# A helical minibinder against a glutathione-dependent formaldehyde-activating protein

A phenylalanine, preceded by a leucine and a glutamate in a short helical stretch, marks a largely hydrophobic site on this bacterial glutathione-dependent formaldehyde-activating protein. The binder is a 93-residue miniprotein. All structures and binding outcomes below are predictions, unsupported by any measurement of affinity.

Target sequence: MQAGDEDHGSCRCGQVTLKVKGRPLMTMACHCKGCQRMTASAFSLGALFSQDCVEIAGLEPVIGGMHGELRHHFCPHCLSWIFTRAELFGPLINIRATMLDSTAEFAPFMETCVSEKLPWVTLPARHSYAQFPPMEDFPKLMGEFAQTSG

Starting binder sequence: GKEEKRRKKRILIAAFIIAMAMGMMSDKSAEEALELFGDEENREKFLKIFREDAKEFGLSDDEIKEGEEELEKYMDYFVRKLERMAERERRRR

Structure prediction before any mutation:
């Protein structure tokens, strides 16, 4: 997806809808056990945006899957996991990439919690971390991601 | 151009927000994180790293100054949230 383009999406039942503007700041897969349980799958796929690039409409999402300071938001009707926020992340919002129509364009650039990864899963991520990147790596990672599809 | 540099500034600020939030969520209590991020000397070291990264990203001096101001506002917000979290931790002991 190009800068300035719009993409649309929705939960499984369609009653919560999404619109995002431009490219995400990062795409990532998380292999942690919590994400496996929340998705009933091998990993969660996220696309990180600034909230001013995201519009969410329709039914009011409900908060669930609580773990620490993270607030995961779900469709109240179909229970699709739609996005995650946290107070400490300020204006940032992590959209579940599979809720977006152009999901194929959001291959994970990085993957986290690989120490908990199912052994039969292989992803095309350029960067893999046993847990999380060191703090000092984030500017370089996000800068590199910004250049991959320009 | 100026729009590309504005985008790079926003990317860099977001990266620092994530770095701070994830660093707090690793092995630190809110009190330990407050000692780290609430200290003026550490704050200045963090801003110095931001300036160095912003220069590498090709931002002008004016854009770096604007980015520092934005990051400082977030750091103030971050410290306030840590203070609230630390208070909650003390009450639960």
């Amino acid at each position: 997806m190009q800068a300035g383009d719009e993409d649309h999406g929705s939960c499984r039942c369609g009653q919560v809808t999404l619109k995002v503007k431009g490219r995400p700041l990062m795409t990532m897969a998380c292999h942690c056990k919590g994400c496996q349980r929340m998705t009933a799958s091998a990993f969660s796929l996220g696309a990180l945006f600034s909230q001013d690039c995201v519009e969410i409409a329709g039914l009011e999402p409900v908060i669930g899957g609580m773990h620490g300071e993270l607030r995961h938001h779900f469709c109240p009707h179909c229970l699709s996991w739609i996005f995650t926020r946290a107070e400490l992340f300020g204006p940032l919002i992590n959209i579940r990439a599979t809720m977006l129509d152009s999901t194929a364009e959001f291959a994970p650039f990085m993957e986290t919690c690989v120490s908990e990864k199912l052994p039969w899963v292989t992803l095309p991520a350029r960067h893999s971390y046993a847990q999380f990147p060191p703090m000092e790596d984030f500017p370089k990672l996000m800068g590199e991601f910004a250049q991959t599809s320009g | 151009g100026k729009e590309e540099k504005r985008r790079k500034k926003r990317i860099l600020i977001a990266a620092f927000i994530i770095a701070m939030a994830m660093g707090m969520m690793s092995d630190k209590s809110a009190e330990e994180a407050l000692e780290l991020f609430g200290d003026e000397e550490n704050r200045e070291k963090f801003l110095k790293i931001f300036r160095e990264d912003a220069k590498e990203f090709g931002l002008s001096d004016d854009e770096i100054k604007e980015g520092e101001e934005e990051l400082e506002k977030y750091m103030d917000y971050f410290v306030r949230k840590l203070e609230r979290m630390a208070e909650r931790e003390r009450r639960r002991r």

That phenylalanine is the target's Phe89. The binder's first helix lies across it and target Leu48, Leu92, Phe138 and Pro139, while the fourth helix runs past target Glu69, Glu87 and Leu88. Each step modifies the current lead, initially the starting design, and is judged against it. Substitutions always refer to the binder.

## The Glu87–Phe89 stretch and its surroundings

Step 1 combines Tyr74Phe and Tyr77Ala in the fourth helix. The tyrosines hydrogen-bond to the backbone of target Leu88 and Glu87, respectively, and Tyr77 also rests against Glu87. Computed binding goes down. Phe74 only grazes Leu88 and Gly90, and Ala77 has no lasting contact. Losing both hydrogen bonds probably outweighs a new salt bridge from binder Arg84 to Glu87.

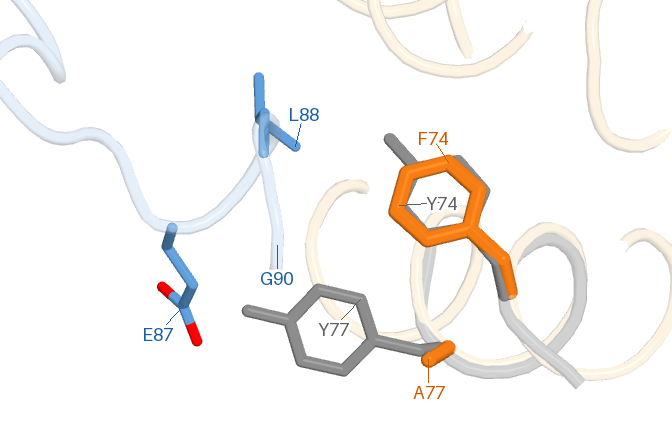
Tyr74Phe and Tyr77Ala near Glu87, Leu88 and Gly90, with old side chains gray, new ones orange and target residues blue. In every panel, a dashed line is a polar contact in that particular model; a bond that most other predictions lack is treated as absent in the text.

Step 2, Ala21Trp, enlarges a first-helix residue lying against target Leu88 and Phe89. It is computed to be unfavorable. The indole keeps both partners and reaches Leu70, but binder Arg88 loses its salt bridge to target Glu69, suggesting that the bulk displaces neighboring structure.

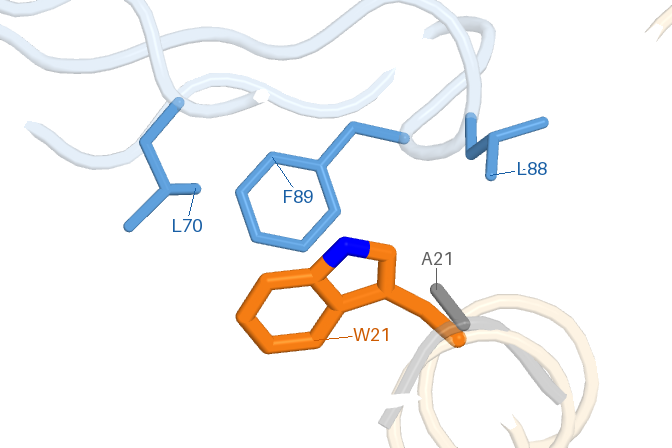
Ala21Trp beside target Leu70, Leu88 and Phe89.

In step 3, Phe16Lys replaces a first-helix ring resting on target Pro139, and Arg88Phe replaces the fourth-helix partner of target Glu69. Computed binding falls. Lys16 scarcely reaches the proline and Phe88 finds no steady partner. Either the lost packing or the lost charge pair could be responsible.

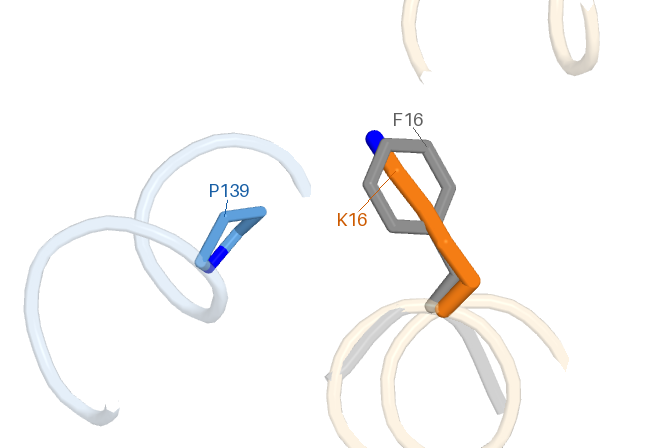
Phe16Lys beside target Pro139.

Step 4 makes Met85His, where the fourth helix leans on target Glu69. The substitution is computed to be unfavorable. Histidine retains that contact and adds a hydrogen bond to Glu87, so the contacts do not explain the decline.

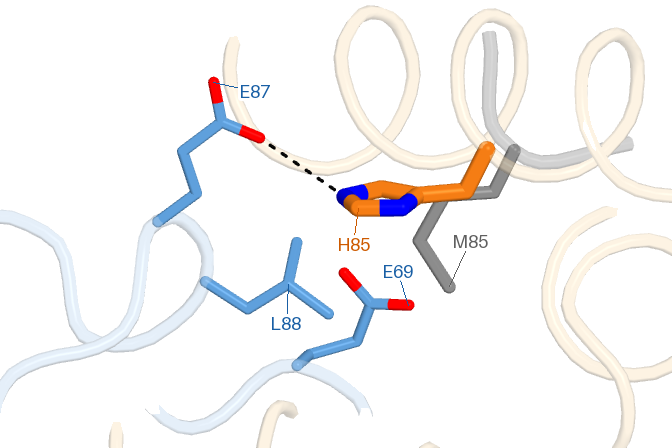
Met85His with target Glu69, Glu87 and Leu88.

## The first helix and the hydrophobic surface

Step 5 pairs Ile17Gln with Phe46Arg. Ile17 fits against target Phe89, Pro91 and Leu92, whereas Phe46, in the third helix, brushes Met135. Computed binding goes down. Gln17 keeps only Pro91, and Arg46 has no regular target contact. A polar amide probably suits this nonpolar patch poorly, though the arginine may also contribute.

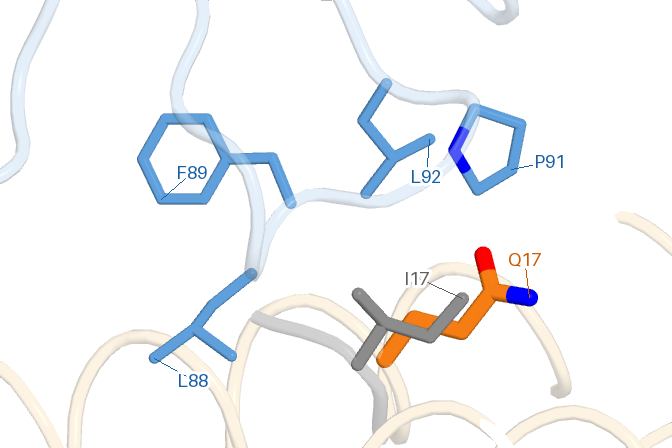
Ile17Gln with target Leu88, Phe89, Pro91 and Leu92.

Met20Leu and Gly23Phe, in step 6, alter two residues at the fringe of target Met135. The pair is computed to be strongly unfavorable. No reliable bound arrangement emerges, so new contacts cannot be assigned. A ring in place of glycine may crowd the binder's own fold.

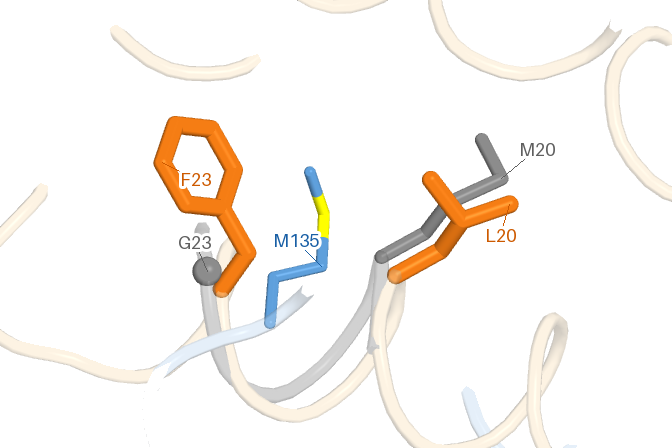
Gly23Phe and Met20Leu near target Met135.

Step 7 introduces Ile18Met amid target Leu48, Leu92 and Phe138, all touched by the isoleucine. Computed binding goes up, and this design becomes the current lead. Methionine keeps all three partners and adds Phe89. Its longer, unbranched side chain probably fills the hydrophobic hollow more completely.

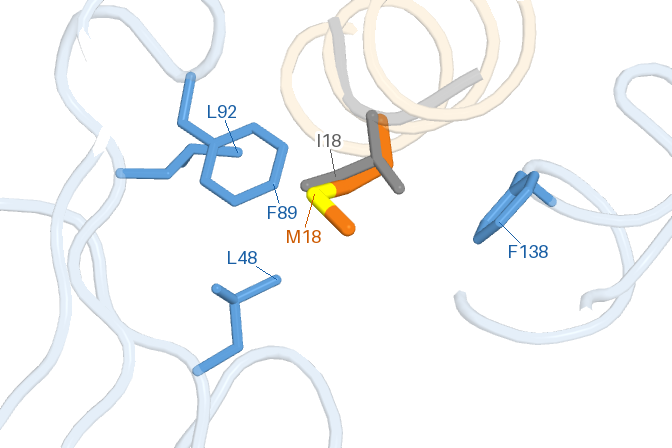
Ile18Met among target Leu48, Phe89, Leu92 and Phe138.

Step 8 brings Ala14Leu, against target Leu92, together with Phe16Tyr, against Pro139. Computed binding drops sharply. Leu14 adds Leu25, Tyr16 stays on Pro139, and binder Arg10 gains a hydrogen bond to Ser50. However, binder Ala15 loses Phe138, and Ile17 and Met18 both lose Phe89. The added bulk may lever the helix out of its seat.

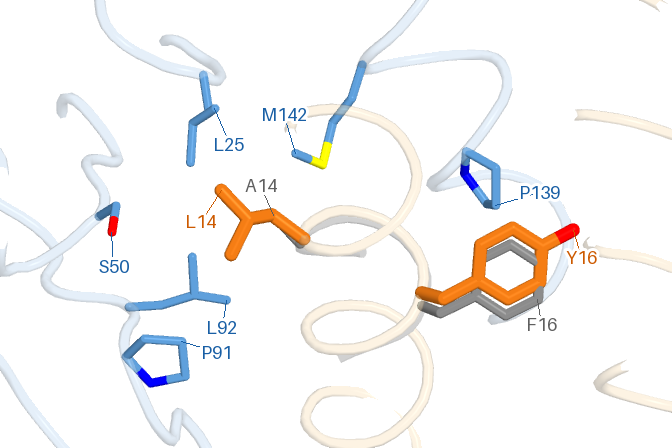
Ala14Leu and Phe16Tyr with target Leu25, Leu92 and Pro139.

In step 9, Ile13Val shortens a residue with no steady target contact, and Met20Ile changes one that skims target Met135. The combination is computed to be highly unfavorable. Neither position's contacts change, yet binder Ala15 loses Phe138 and Ile17 loses Phe89. An indirect effect on how the helix sits within the binder is plausible.

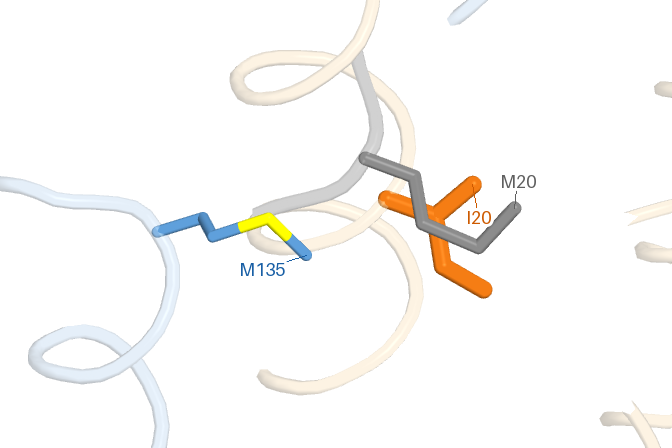
Met20Ile near target Met135.

Step 10 joins Ala15Phe and Gly23Val. Ala15 nestles among target Phe138, Pro139 and Met142, while Gly23 lies at the edge of Met135. Computed binding goes down steeply, and the complex cannot be modelled with confidence. Both positions may lack room for larger side chains, but their effects cannot be separated.

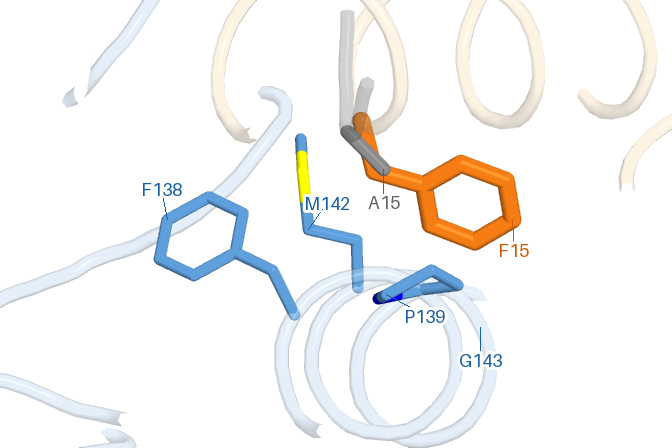
Ala15Phe with target Phe138, Pro139, Met142 and Gly143.

Step 11 makes Arg7Met, at a glancing contact with target Ala146, and Ile17Leu, against Phe89, Pro91 and Leu92. Together they are computed to be very unfavorable. Met7 has no lasting contact. Leu17 loses Phe89, as do binder Met18 and Met22, and Ala21 loses Leu88, although Tyr74 gains Pro91. Side-chain shape at position 17 may matter as well as hydrophobicity.

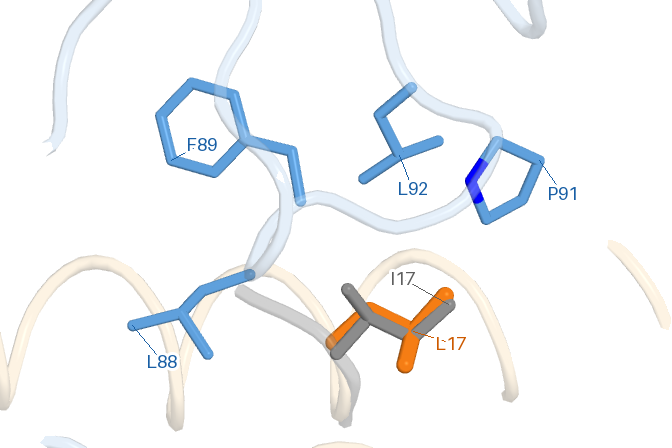
Ile17Leu with target Leu88, Phe89, Pro91 and Leu92.

Step 12 combines Arg10His and Phe16Leu. In the current lead, Arg10 forms a salt bridge with target Asp52 and Phe16 covers Pro139. A large fall in computed binding follows. His10, shorter and mostly neutral, holds no partner, and Leu16 hardly meets the proline. Both losses plausibly contribute.

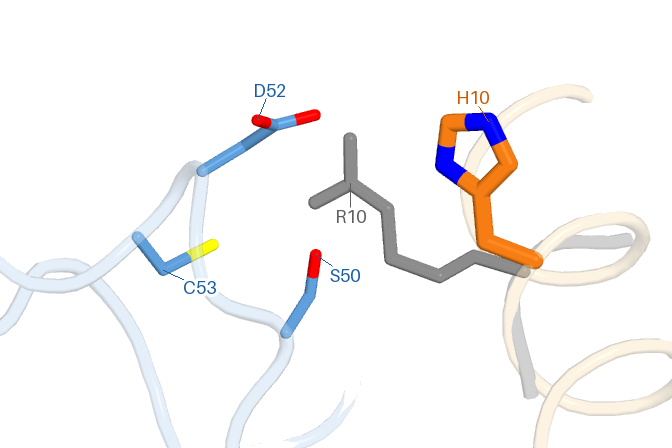
Arg10His near target Ser50, Asp52 and Cys53.

## The third and fourth helices

Step 13 pairs Phe46Ile with Lys81Val. Phe46 now rests on target Met135, while Lys81 lies along Glu87 and Leu88 and forms a salt bridge with the glutamate. The pair is computed to be favorable, and both join Met18 in the current lead. Ile46 leaves the target, Val81 keeps contact with Glu87 and Leu88, and binder Arg84 takes over the salt bridge. Valine may give Leu88 a better nonpolar neighbor without sacrificing the charge pair, but neither substitution is tested alone.

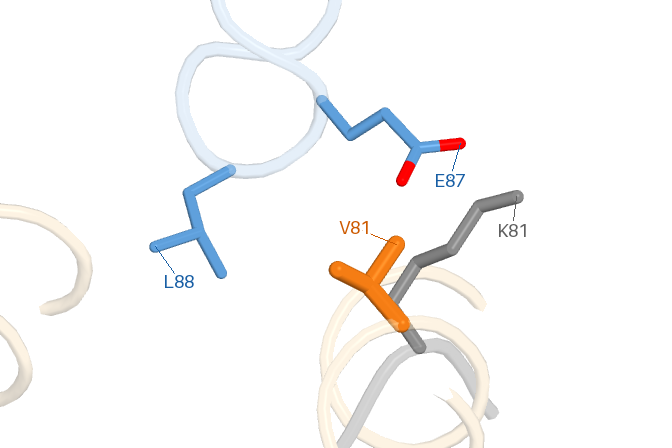
Lys81Val beside target Glu87 and Leu88.

Step 14, Lys45Arg, changes a third-helix residue with no persistent target contact. Computed binding is essentially unchanged, and the current lead stands. Arginine also stays clear of the target, consistent with a neutral exchange of like charges.

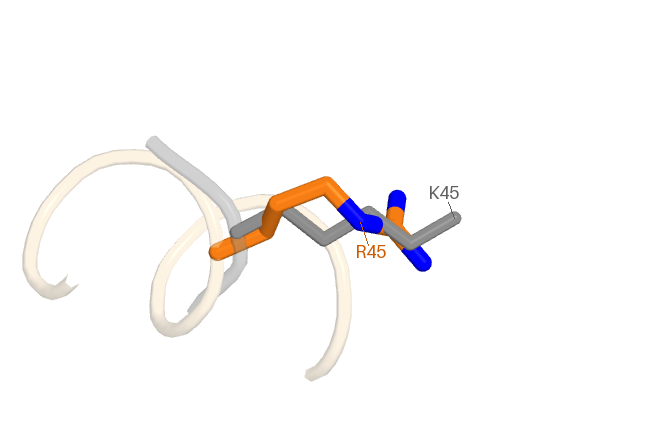
Lys45Arg, with no target residue near enough to be drawn.

## Around Phe89, Pro91 and Leu92

Step 15 introduces Ile17Arg, against target Phe89, Pro91 and Leu92, and Gly23Tyr, on the margin of Met135. Computed binding goes down markedly. Arg17 retains only Pro91 and Tyr23 finds no steady partner, though binder Met25 gains Phe132. A charge on this hydrophobic patch is a likely cost, possibly compounded by bulk at position 23.

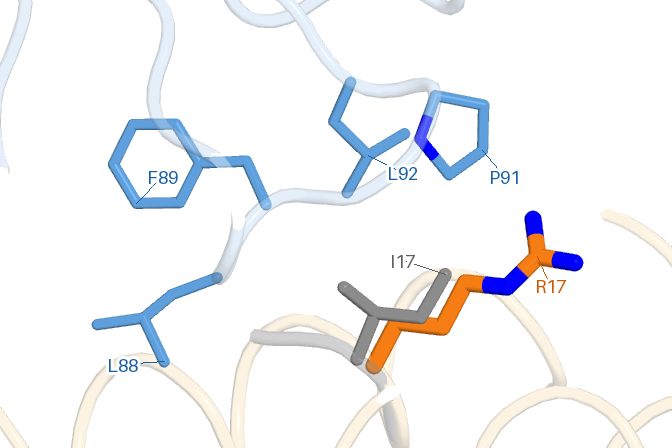
Ile17Arg with target Leu88, Phe89, Pro91 and Leu92.

Step 16 tests Tyr74Arg alone, replacing the hydrogen-bond partner of the target's Leu88 backbone. It is computed to be unfavorable. Arg74 merely brushes Gly90 and Pro91, and binder Met25 loses a contact with Phe89. Arginine can donate hydrogen bonds, but apparently cannot reproduce the placement of the tyrosine hydroxyl.

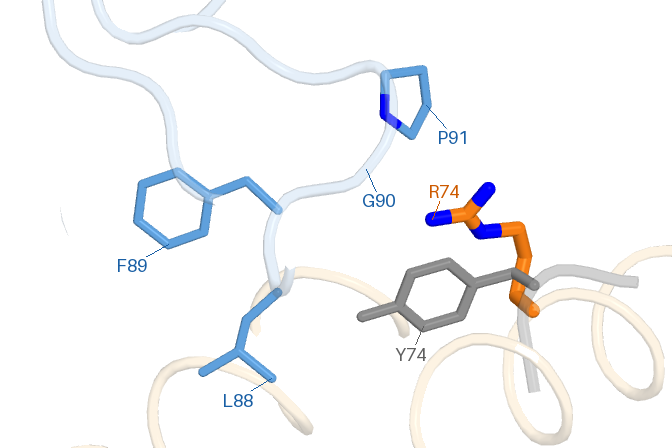
Tyr74Arg near target Leu88, Phe89, Gly90 and Pro91.

In step 17, Phe16Val removes the ring on target Pro139, while Ile17Arg again replaces the isoleucine facing Phe89, Pro91 and Leu92. Computed binding falls a long way. Val16 no longer holds the target, Arg17 keeps just Pro91, and binder Met25 loses Phe89. Nonpolar packing appears to suffer on both sides of the helix.

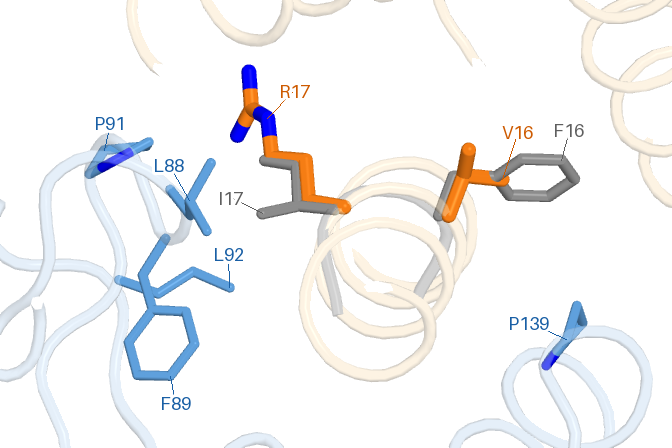
Ile17Arg and Phe16Val with target Phe89, Pro91, Leu92 and Pro139.

Step 18 combines Met18Glu and Tyr74Met. Met18 contacts target Leu48, Phe89, Leu92 and Phe138, and Tyr74 bonds to the Leu88 backbone. The result is computed to be strongly unfavorable. Glu18 touches only Phe138 and Met142, and Met74 grazes Pro91 without making the hydrogen bond. Placing a carboxylate in a hydrophobic hollow is probably costly, on top of that lost bond.

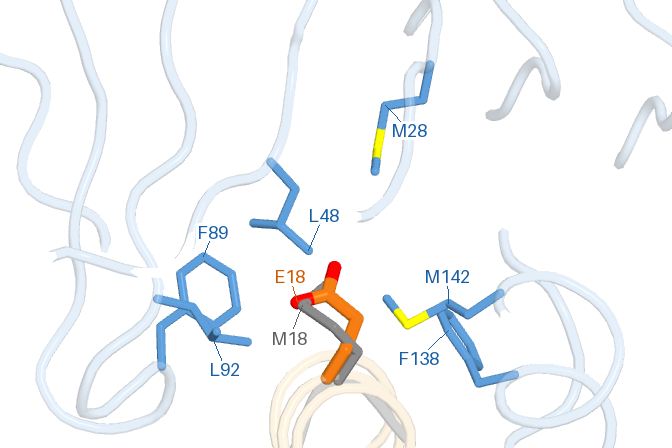
Met18Glu with target Leu48, Phe89, Leu92, Phe138 and Met142.

## What the site favors

The best design is that of step 13, carrying Ile18Met, Phe46Ile and Lys81Val. Its interface is modelled with confidence, and its computed binding is far above that of the start.

Final binder sequence: GKEEKRRKKRILIAAFIMAMAMGMMSDKSAEEALELFGDEENREKILKIFREDAKEFGLSDDEIKEGEEELEKYMDYFVRVLERMAERERRRR

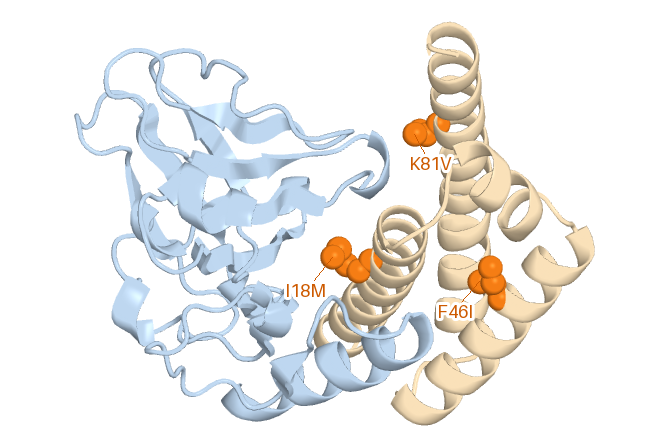
The whole final complex, with the target pale blue, the binder pale orange and side chains that differ from the start as orange spheres.

The predictions favor a closely fitted, nonpolar first helix. Binder position 18 prefers methionine, reaching target Leu48, Phe89, Leu92 and Phe138. Isoleucine at 17 and methionine at 22 also meet Phe89, and phenylalanine at 16 covers Pro139. Small residues appear best at 14, 15, 21 and 23, although only position 21 is tested alone.

At the rim, the predictions favor tyrosines at binder positions 74 and 77 for the target's Leu88 and Glu87 backbone, methionine at 85, and arginines at 10, 84 and 88 opposite target Asp52, Glu87 and Glu69. Valine at 81 is favored in company with isoleucine at 46.

The changes to avoid, mostly inferred from paired substitutions, are polar or charged side chains at 17 and 18, added bulk where the helix lies close to the target, branched replacements for Met20, and loss of the Tyr74 hydrogen bond. A new contact seldom appears to compensate for loosening the fit around target Phe89.